An aspartate stands out on one helix of this target, because the side chains around it on the same face are mostly lysine and arginine, with a few leucines between them. What should a small helical binder place against such a surface? The target is a DUF465 domain-containing protein from bacteria, and the binder is a 77-residue minibinder. Every pose and every verdict on binding below is computed by structure prediction; none has been measured.

The target sequence is: MQRPDRIIDRSAKLDALNRRHAEFEERLETFRNRIYLTPDEESEVRRLKLLKLRAKDEIRRYSVSPSA

The starting binder sequence is: NPPESKLSEREIMVGAFAVIDELRARFGDRSPRARAIIRRATNLINFITQDKVPNAQELAEAEAELLELMRLASRVQ

Computed backbone of the complex, before any changes:
Amino acid sequence: MQRPDRIIDRSAKLDALNRRHAEFEERLETFRNRIYLTPDEESEVRRLKLLKLRAKDEIRRYSVSPSA
Amino acid sequence: NPPESKLSEREIMVGAFAVIDELRARFGDRSPRARAIIRRATNLINFITQDKVPNAQELAEAEAELLELMRLASRVQ
């Protein structure tokens, strides 16, 4: 029998990952359509894209159990 | 047989950023060829960061694009 905290932990982890992914996307949107970014802004955009991709990868890992 | 990428999405994106960094450091905004490569690298990064998970063929095509951009970048004068 699975422990209840395991099920709750997985759902809570997924919710946190989805919120972080959405936050990264929202912050990235503030730079959209900008023709020129300062070096600090470019570094921030790069950081956000890497974090967004990591969150996407983590969401995929928690959402897809190994099939057969 | 569909091609299979040897690089992860993360590795492809990091590589594309490295291409952009190299070209900007060497040429600033003054080379049309470098700008074209930077645009393609940016498009590649945007493809990788979309919500869609690329299938094996799409990922292999993304890897091939990165390798092409690295090759082209090494030859800009």

The aspartate is Asp57 of the target. Near it lie the target's Leu50, Leu53, Lys56 and Arg60, with His21, Glu42, Arg46, Lys49 and Lys52 also within the site. The starting binder is the first lead, and it has no settled predicted pose on the target. Each mutant below changes one binder residue of the current lead.

Binder residue 51 is an aspartate in the loop after helix 2. What happens if p.Asp51Gly removes its charged side chain?

The mutation is disfavored by the calculation, by a plain margin, and the starting binder remains the current lead. Neither version settles into a reliable pose, so there are no contacts with which to explain the result. What is certain is the chemistry of the swap: glycine has no side chain, so the negative charge is gone and the loop is freer to flex.

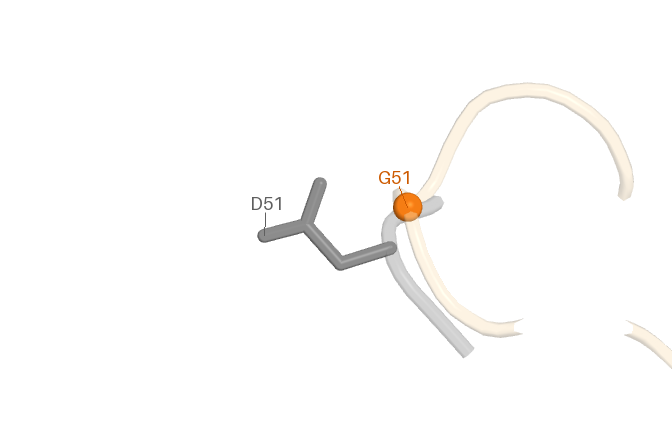
The p.Asp51Gly mutant with the old binder laid onto the new pose, old side chain gray and new one orange; target residues would be blue, but none is close enough to be drawn. Dashes in these pictures mark polar contacts in a single prediction; the text follows the consensus of the predictions, so the two can differ.

Residue 9 of the binder is a glutamate on helix 1. On a target rich in lysine and arginine, how does p.Glu9Arg fare, which reverses that charge?

It is predicted to impair binding, again plainly, and the lead is unchanged. The pose is unsettled before and after, so the contacts offer no reason. One might point to the target's many positive charges, but without a trusted pose there is no telling which of them, if any, the new arginine meets.

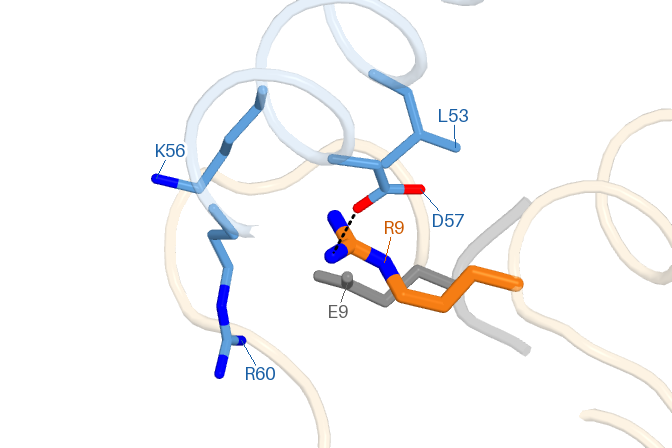
Close-up of p.Glu9Arg, with target residues Leu53, Lys56, Asp57 and Arg60.

Next door on helix 1 is Arg10. Does p.Arg10Val, which trades a long charged side chain for a short greasy one, matter?

The calculation is indifferent: the mutant comes out about level with the current lead, which stays as it is. No dependable pose exists for either version, so a neutral result cannot show whether position 10 lies at the interface or away from it.

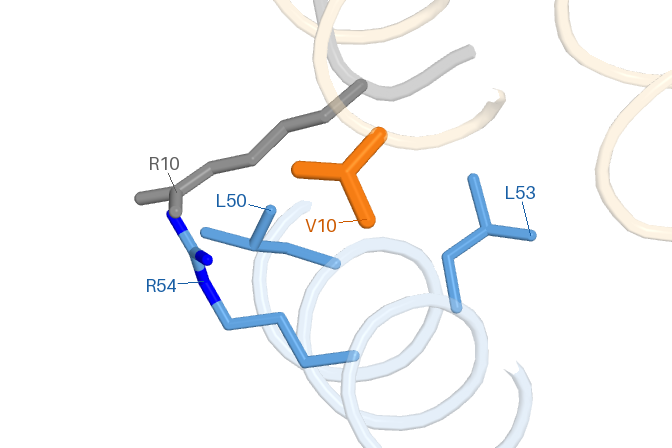
Close-up of p.Arg10Val, with target residues Leu50, Leu53 and Arg54.

Val53 sits in the loop after helix 2. What does p.Val53Thr do, given that threonine is nearly the same size but carries a hydroxyl group?

Little, by this prediction: the two are about equal, and the lead is kept. The swap is gentle in shape and modest in polarity, which fits a small effect. With no settled pose on either side, though, the contacts can neither support nor contradict that reading.

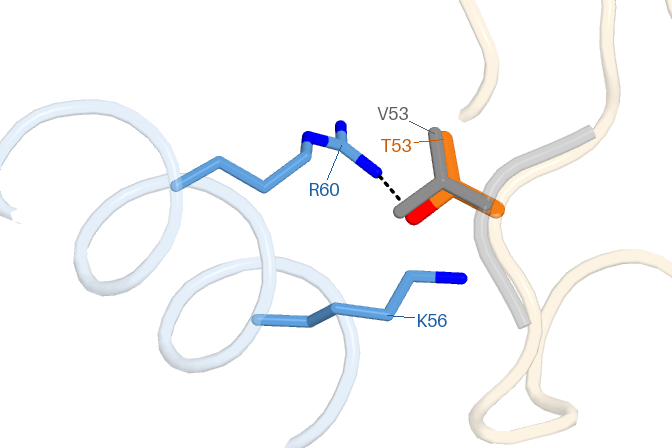
Close-up of p.Val53Thr, with target residues Lys56 and Arg60.

Phe47 lies on helix 2. What follows from p.Phe47Glu, which replaces a large aromatic side chain with an acidic one?

The mutation is favored by the calculation, by a plain margin, and the mutant becomes the current lead. The new Glu47 makes no lasting contact with the target, so the gain does not come from a visible bond at this position. The binder does now have a pose that can be read. Perhaps a charged residue is simply better tolerated here than a greasy one, but the contacts do not show why.

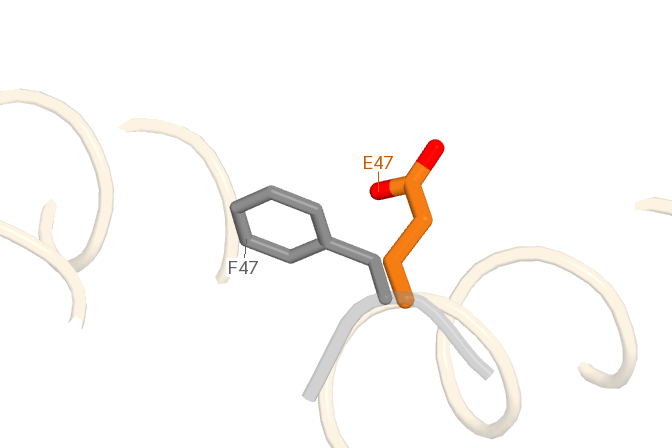
Close-up of p.Phe47Glu; no target residue is close enough to be drawn.

With Glu47 in place, p.Glu9Arg can be asked about a second time. Is the answer the same as it was on the starting binder?

No. It is now predicted to improve binding by a large margin, and it is carried forward. In the previous lead, Glu9 rests against the target's Leu53 and forms a salt bridge with its Lys56. The new Arg9 keeps Leu53, adds contact with Arg60, and pairs with Asp57, the acid among the bases. Its price is a positive charge close to Arg60.

Other contacts shift too. Binder Asp51 now touches the target's Lys56 but gives up a hydrogen bond to His21, the backbone of Gln50 loses one to Lys56, and Arg10 no longer crowds the target's Arg54. The salt bridge to Asp57 is a likely contributor, not a proven cause. The reversal also teaches something general: a mutation's value depends on the background that carries it.

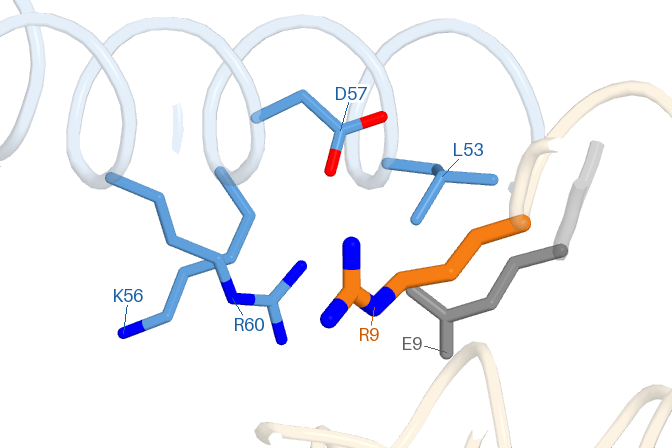
Close-up of p.Glu9Arg in the newer lead, with target residues Leu53, Lys56, Asp57 and Arg60.

Pro54 follows Val53 in the loop. What does p.Pro54Glu bring, exchanging a rigid, uncharged residue for a flexible acidic one?

It is favored by the calculation, plainly though not hugely, and becomes the current lead. Proline has only a slight contact with the target's Arg60, whereas Glu54 forms a salt bridge with it. Opposite charges meeting is the probable benefit. Asp51 also regains its hydrogen bond to the target's His21, while Thr49 loses its contact with Lys52.

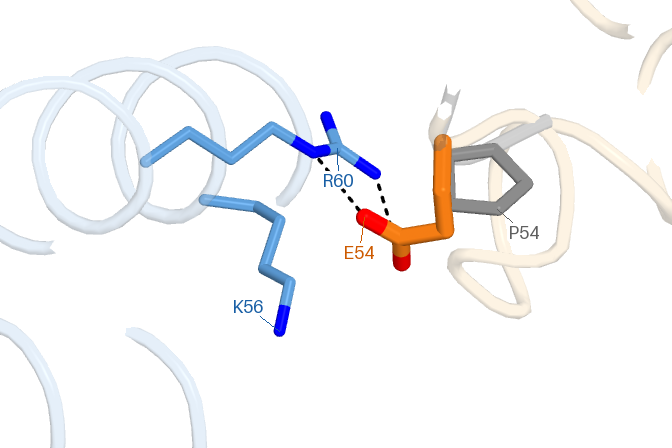
Close-up of p.Pro54Glu, with target residues Lys56 and Arg60.

Could a greasy side chain of similar length do the same job? The test is p.Glu54Met.

The mutant is strongly disfavored by the calculation, and Glu54 stays. The lead's salt bridge with the target's Arg60 has no replacement, and the predicted pose is no longer reliable. Methionine can reach but carries no charge, which is probably what Arg60 misses.

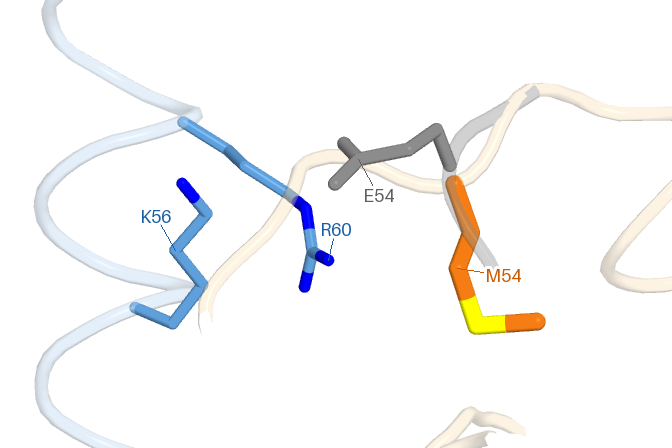
Close-up of p.Glu54Met, laid onto the earlier design's pose, with target residues Lys56 and Arg60.

Back on helix 1, what if p.Arg9Asp gives position 9 a short acidic side chain?

Binding is predicted to be much impaired, and the lead stands. Arg9 had touched the target's Leu53 and Arg60 and paired with Asp57; Asp9 has only a salt bridge with Lys56. Nearby, Asp51 also forms a salt bridge with Lys56 but loses its hydrogen bond to His21, and Glu54 lets go of Arg60. An acid cannot pair with Asp57, so one favorable charge contact is bought at the cost of several others.

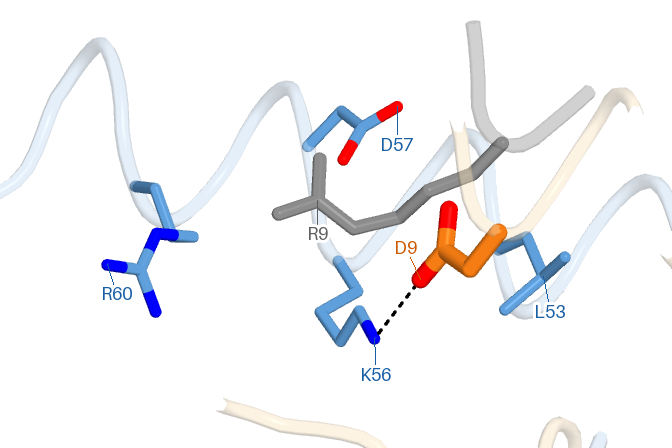
Close-up of p.Arg9Asp, with target residues Leu53, Lys56, Asp57 and Arg60.

Asp21 lies further along helix 1. Does p.Asp21Glu, which keeps the charge and lengthens the side chain by one carbon, pass unnoticed?

Far from it: the calculation strongly disfavors the mutant, which is not kept. In the lead, Asp21 forms a salt bridge with the target's Arg46. With glutamate the pose becomes unreliable, so no new partner can be named. Since the charge is the same, the extra length is the likelier problem.

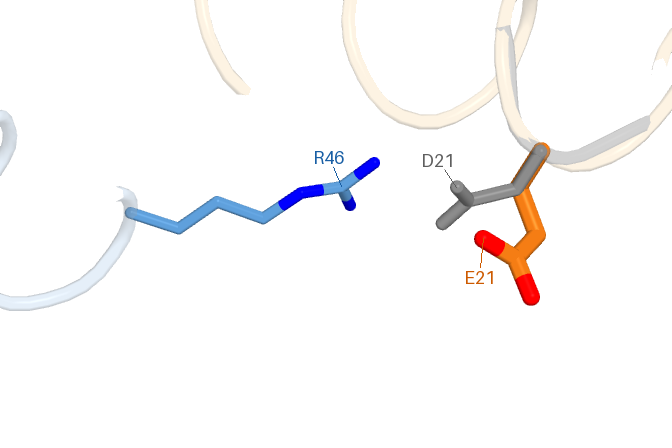
Close-up of p.Asp21Glu, laid onto the earlier design's pose, with target residue Arg46.

Glutamine has almost the shape of glutamate but no charge. What does p.Glu54Gln reveal about the loop?

It is predicted to impair binding severely, and the lead is retained. The salt bridge between Glu54 and the target's Arg60 is lost, along with a dependable pose. Because size barely changes, this mutant points more directly than methionine does to the negative charge as the useful feature.

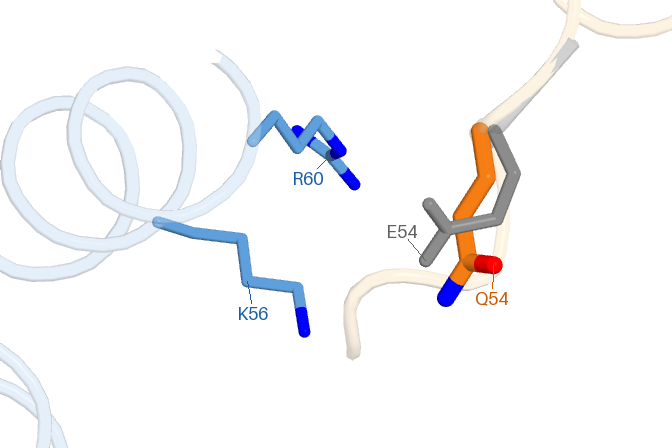
Close-up of p.Glu54Gln, laid onto the earlier design's pose, with target residues Lys56 and Arg60.

The loop mutation p.Asp51Gly also deserves another look, now that the lead has a readable pose. How does it fare?

It is disfavored once more, this time by a large margin, and Asp51 stays. In the lead, this residue hydrogen-bonds to the target's His21 and lies against Lys56. Glycine has no side chain to do either, and the pose loses its reliability. The lost side-chain contacts are a reasonable explanation, though added loop flexibility could also play a part.

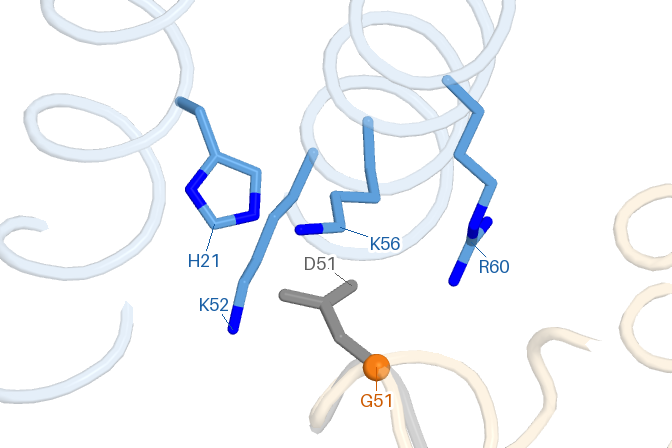
Close-up of p.Asp51Gly, laid onto the earlier design's pose, with target residues His21, Lys52, Lys56 and Arg60.

If aspartate at position 9 is too short, does the longer acid do better? Consider p.Arg9Glu.

It does not rescue the position: the mutant is strongly disfavored, and Arg9 is kept. Glu9 still touches the target's Leu53 and forms salt bridges with both Lys56 and Arg60, yet it sits close to the like-charged Asp57. Meanwhile Glu54 loses its own salt bridge with Arg60, and Asp51 exchanges its hydrogen bond to His21 for a salt bridge with Lys56. Counting salt bridges is therefore not enough; an acid here probably repels Asp57, where arginine attracts it.

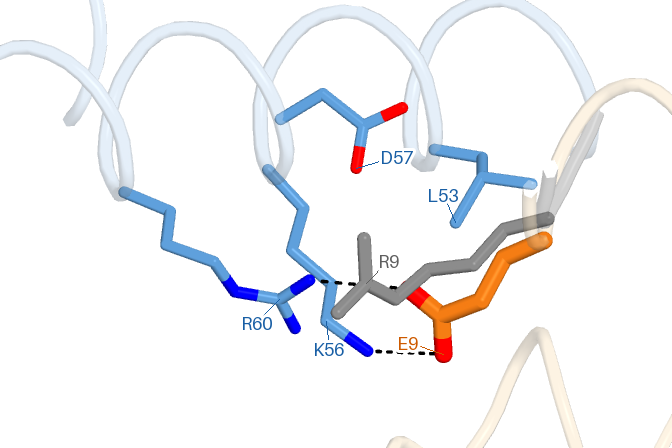
Close-up of p.Arg9Glu, with target residues Leu53, Lys56, Asp57 and Arg60.

Phe17 is on helix 1, between positions 9 and 21. Can a smaller greasy side chain stand in for it, as in p.Phe17Leu?

Not according to the calculation, which puts the mutant far behind the current lead. Phe17 lies against the target's Arg46 in the lead, and with leucine no reliable pose remains. Leucine is greasy but lacks the flat aromatic ring, a surface that often suits arginine, so the loss of the ring may be what counts.

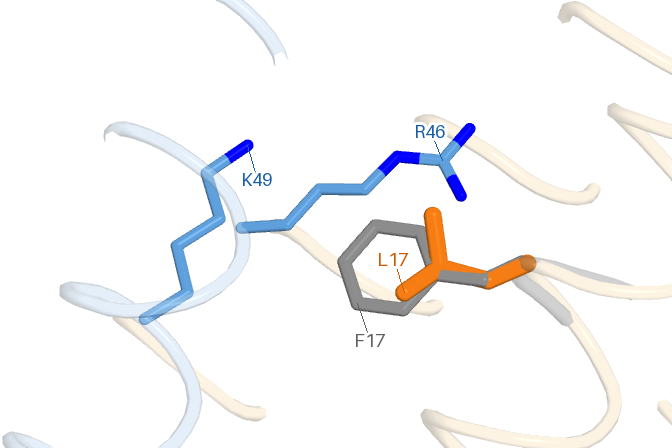
Close-up of p.Phe17Leu, laid onto the earlier design's pose, with target residues Arg46 and Lys49.

Position 54 can also be filled with an aromatic residue. Does p.Glu54Tyr hold on to the target's Arg60?

It does, but binding is still predicted to be greatly impaired, and Glu54 remains. Tyr54 rests against Arg60 in place of the salt bridge. At the same time Arg9 loses its contact with Arg60, and Asp51 its hydrogen bond to His21. Touching the arginine is evidently no substitute for a negative charge that can pair with it.

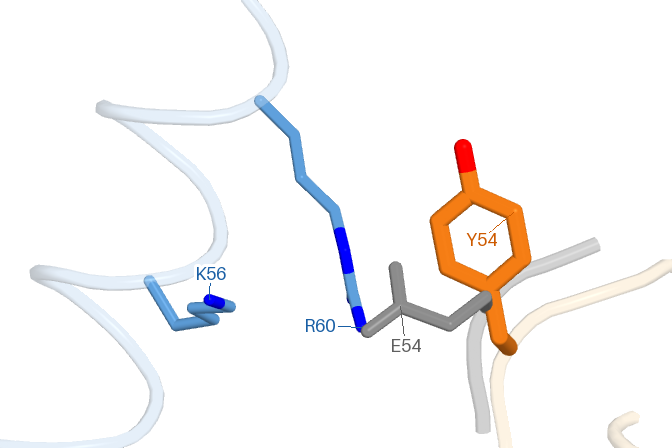
Close-up of p.Glu54Tyr, with target residues Lys56 and Arg60.

Methionine is longer and more flexible than leucine. Does p.Phe17Met succeed in filling in for the phenylalanine?

No: this mutation too is strongly disfavored by the calculation, and the lead does not move. The contact between Phe17 and the target's Arg46 has no dependable successor, because the pose is unsettled. Methionine and leucine differ in shape but both lack an aromatic ring, which is consistent with the ring being the valuable part.

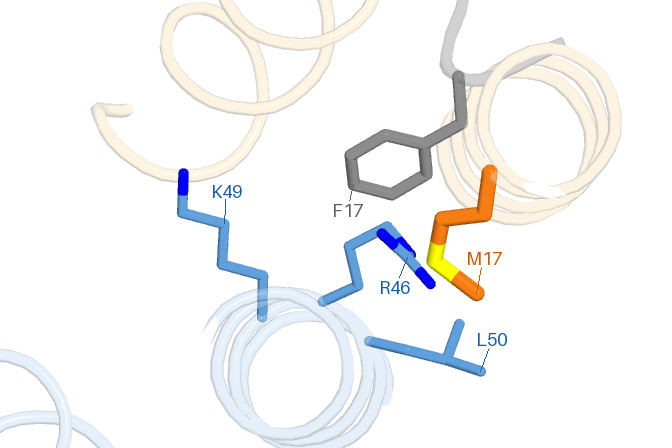
Close-up of p.Phe17Met, with target residues Arg46, Lys49 and Leu50.

What if position 21 loses its side chain altogether, through p.Asp21Gly?

Predicted binding suffers heavily, and Asp21 is retained. The salt bridge with the target's Arg46 cannot form without an acidic group, and no trustworthy pose is left. Glycine also tends to loosen a helix, so the missing charge need not be the whole story.

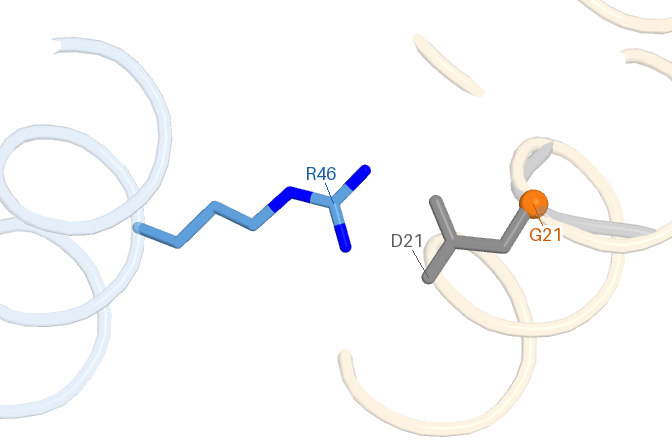
Close-up of p.Asp21Gly, laid onto the earlier design's pose, with target residue Arg46.

Beside it on helix 1 is Ile20. Is p.Ile20Val, the removal of a single carbon from a greasy side chain, small enough to be harmless?

The calculation says otherwise, strongly disfavoring the mutant, and the lead is unchanged. Ile20 makes only a marginal contact with the target's Arg46, and with valine the pose is no longer reliable. So slight a contact does not explain so large a drop, and the cause stays open.

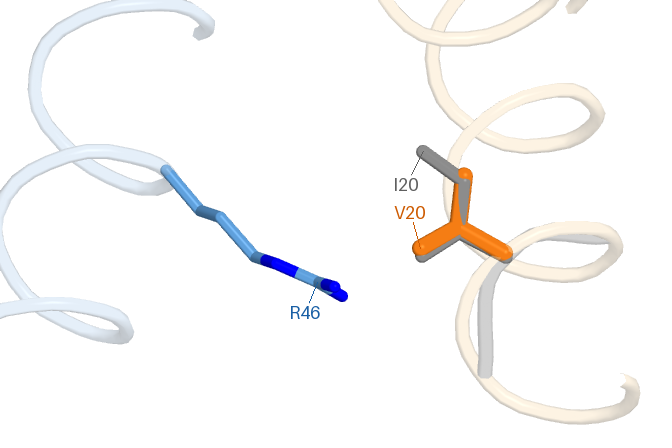
Close-up of p.Ile20Val, laid onto the earlier design's pose, with target residue Arg46.

Finally, position 10 again, with p.Arg10Tyr. Does a large aromatic side chain find more to hold on the target?

It finds more contact, yet the mutation is disfavored, by a plain margin, and is not adopted. Arg10 only grazes the target's Leu50 and Leu53, while Tyr10 lies firmly against Leu50 and Arg54. Elsewhere, Asp51 loses its hydrogen bond to His21. That loss may offset the local gain, though the contacts do not settle the matter.

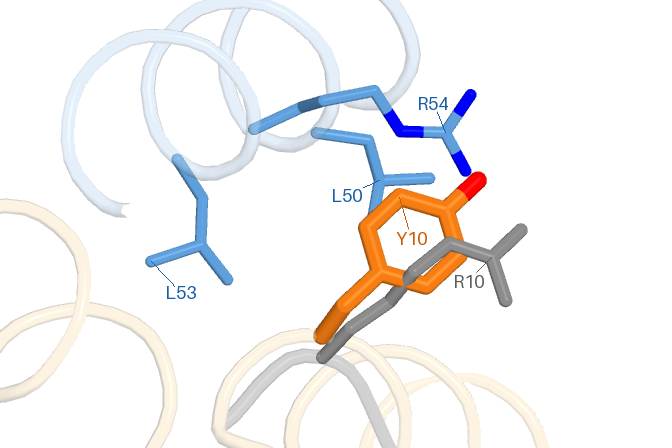
Close-up of p.Arg10Tyr, with target residues Leu50, Leu53 and Arg54.

The best design overall is therefore the lead that carries p.Glu9Arg/Phe47Glu/Pro54Glu, strongly favored over the starting binder and with a confident predicted pose. Its sequence is: NPPESKLSRREIMVGAFAVIDELRARFGDRSPRARAIIRRATNLINEITQDKVENAQELAEAEAELLELMRLASRVQ

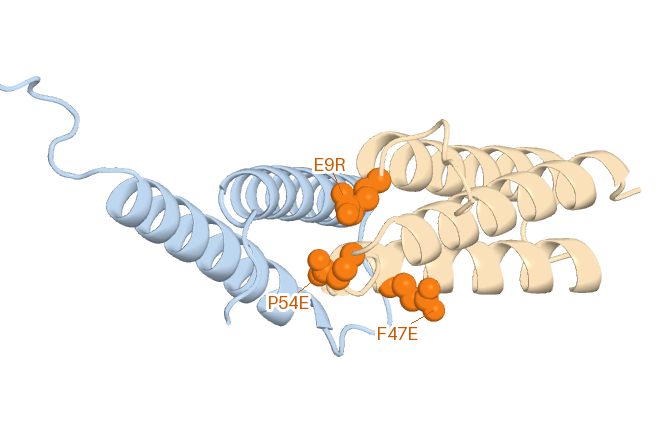
The whole final complex, with the target in pale blue, the binder in pale orange, and the side chains that differ from the start as orange spheres.

What does this target want from a binder? Along helix 1, the predictions favor arginine at position 9, where it meets the target's Asp57, Leu53 and Arg60. Both acids fail there in the final background, although arginine itself does poorly on the starting binder. Position 17 favors phenylalanine against Arg46, with leucine and methionine both poor. Position 21 favors aspartate, paired with the same Arg46; glutamate and glycine are both disfavored. Ile20 is best left alone, for reasons the contacts do not show.

In the loop, position 54 favors glutamate for Arg60, and uncharged replacements fail whether greasy, polar or aromatic. Position 51 favors aspartate, which reaches His21 and Lys56. Val53 offers its backbone to Arg60 through a hydrogen bond; threonine is neutral there, but only on the starting binder.

Other contacts in the final pose are untested by mutation: Met13 against Lys49, Leu50 and Leu53; Arg24 paired with Glu42; Asn46 hydrogen-bonded to Lys49; Ile48 against Leu53; and Thr49 beside Lys49, with a backbone hydrogen bond to Lys52. At position 47, glutamate is preferred to phenylalanine without touching the target.

The broad pattern is to match charges one by one: acids for Arg46, Arg60 and Lys56, a base for Asp57, and greasy side chains for the leucines. What the predictions warn against is an acid facing Asp57, a neutral residue where Arg60 needs a partner, and extra contact at position 10 that comes with losses elsewhere.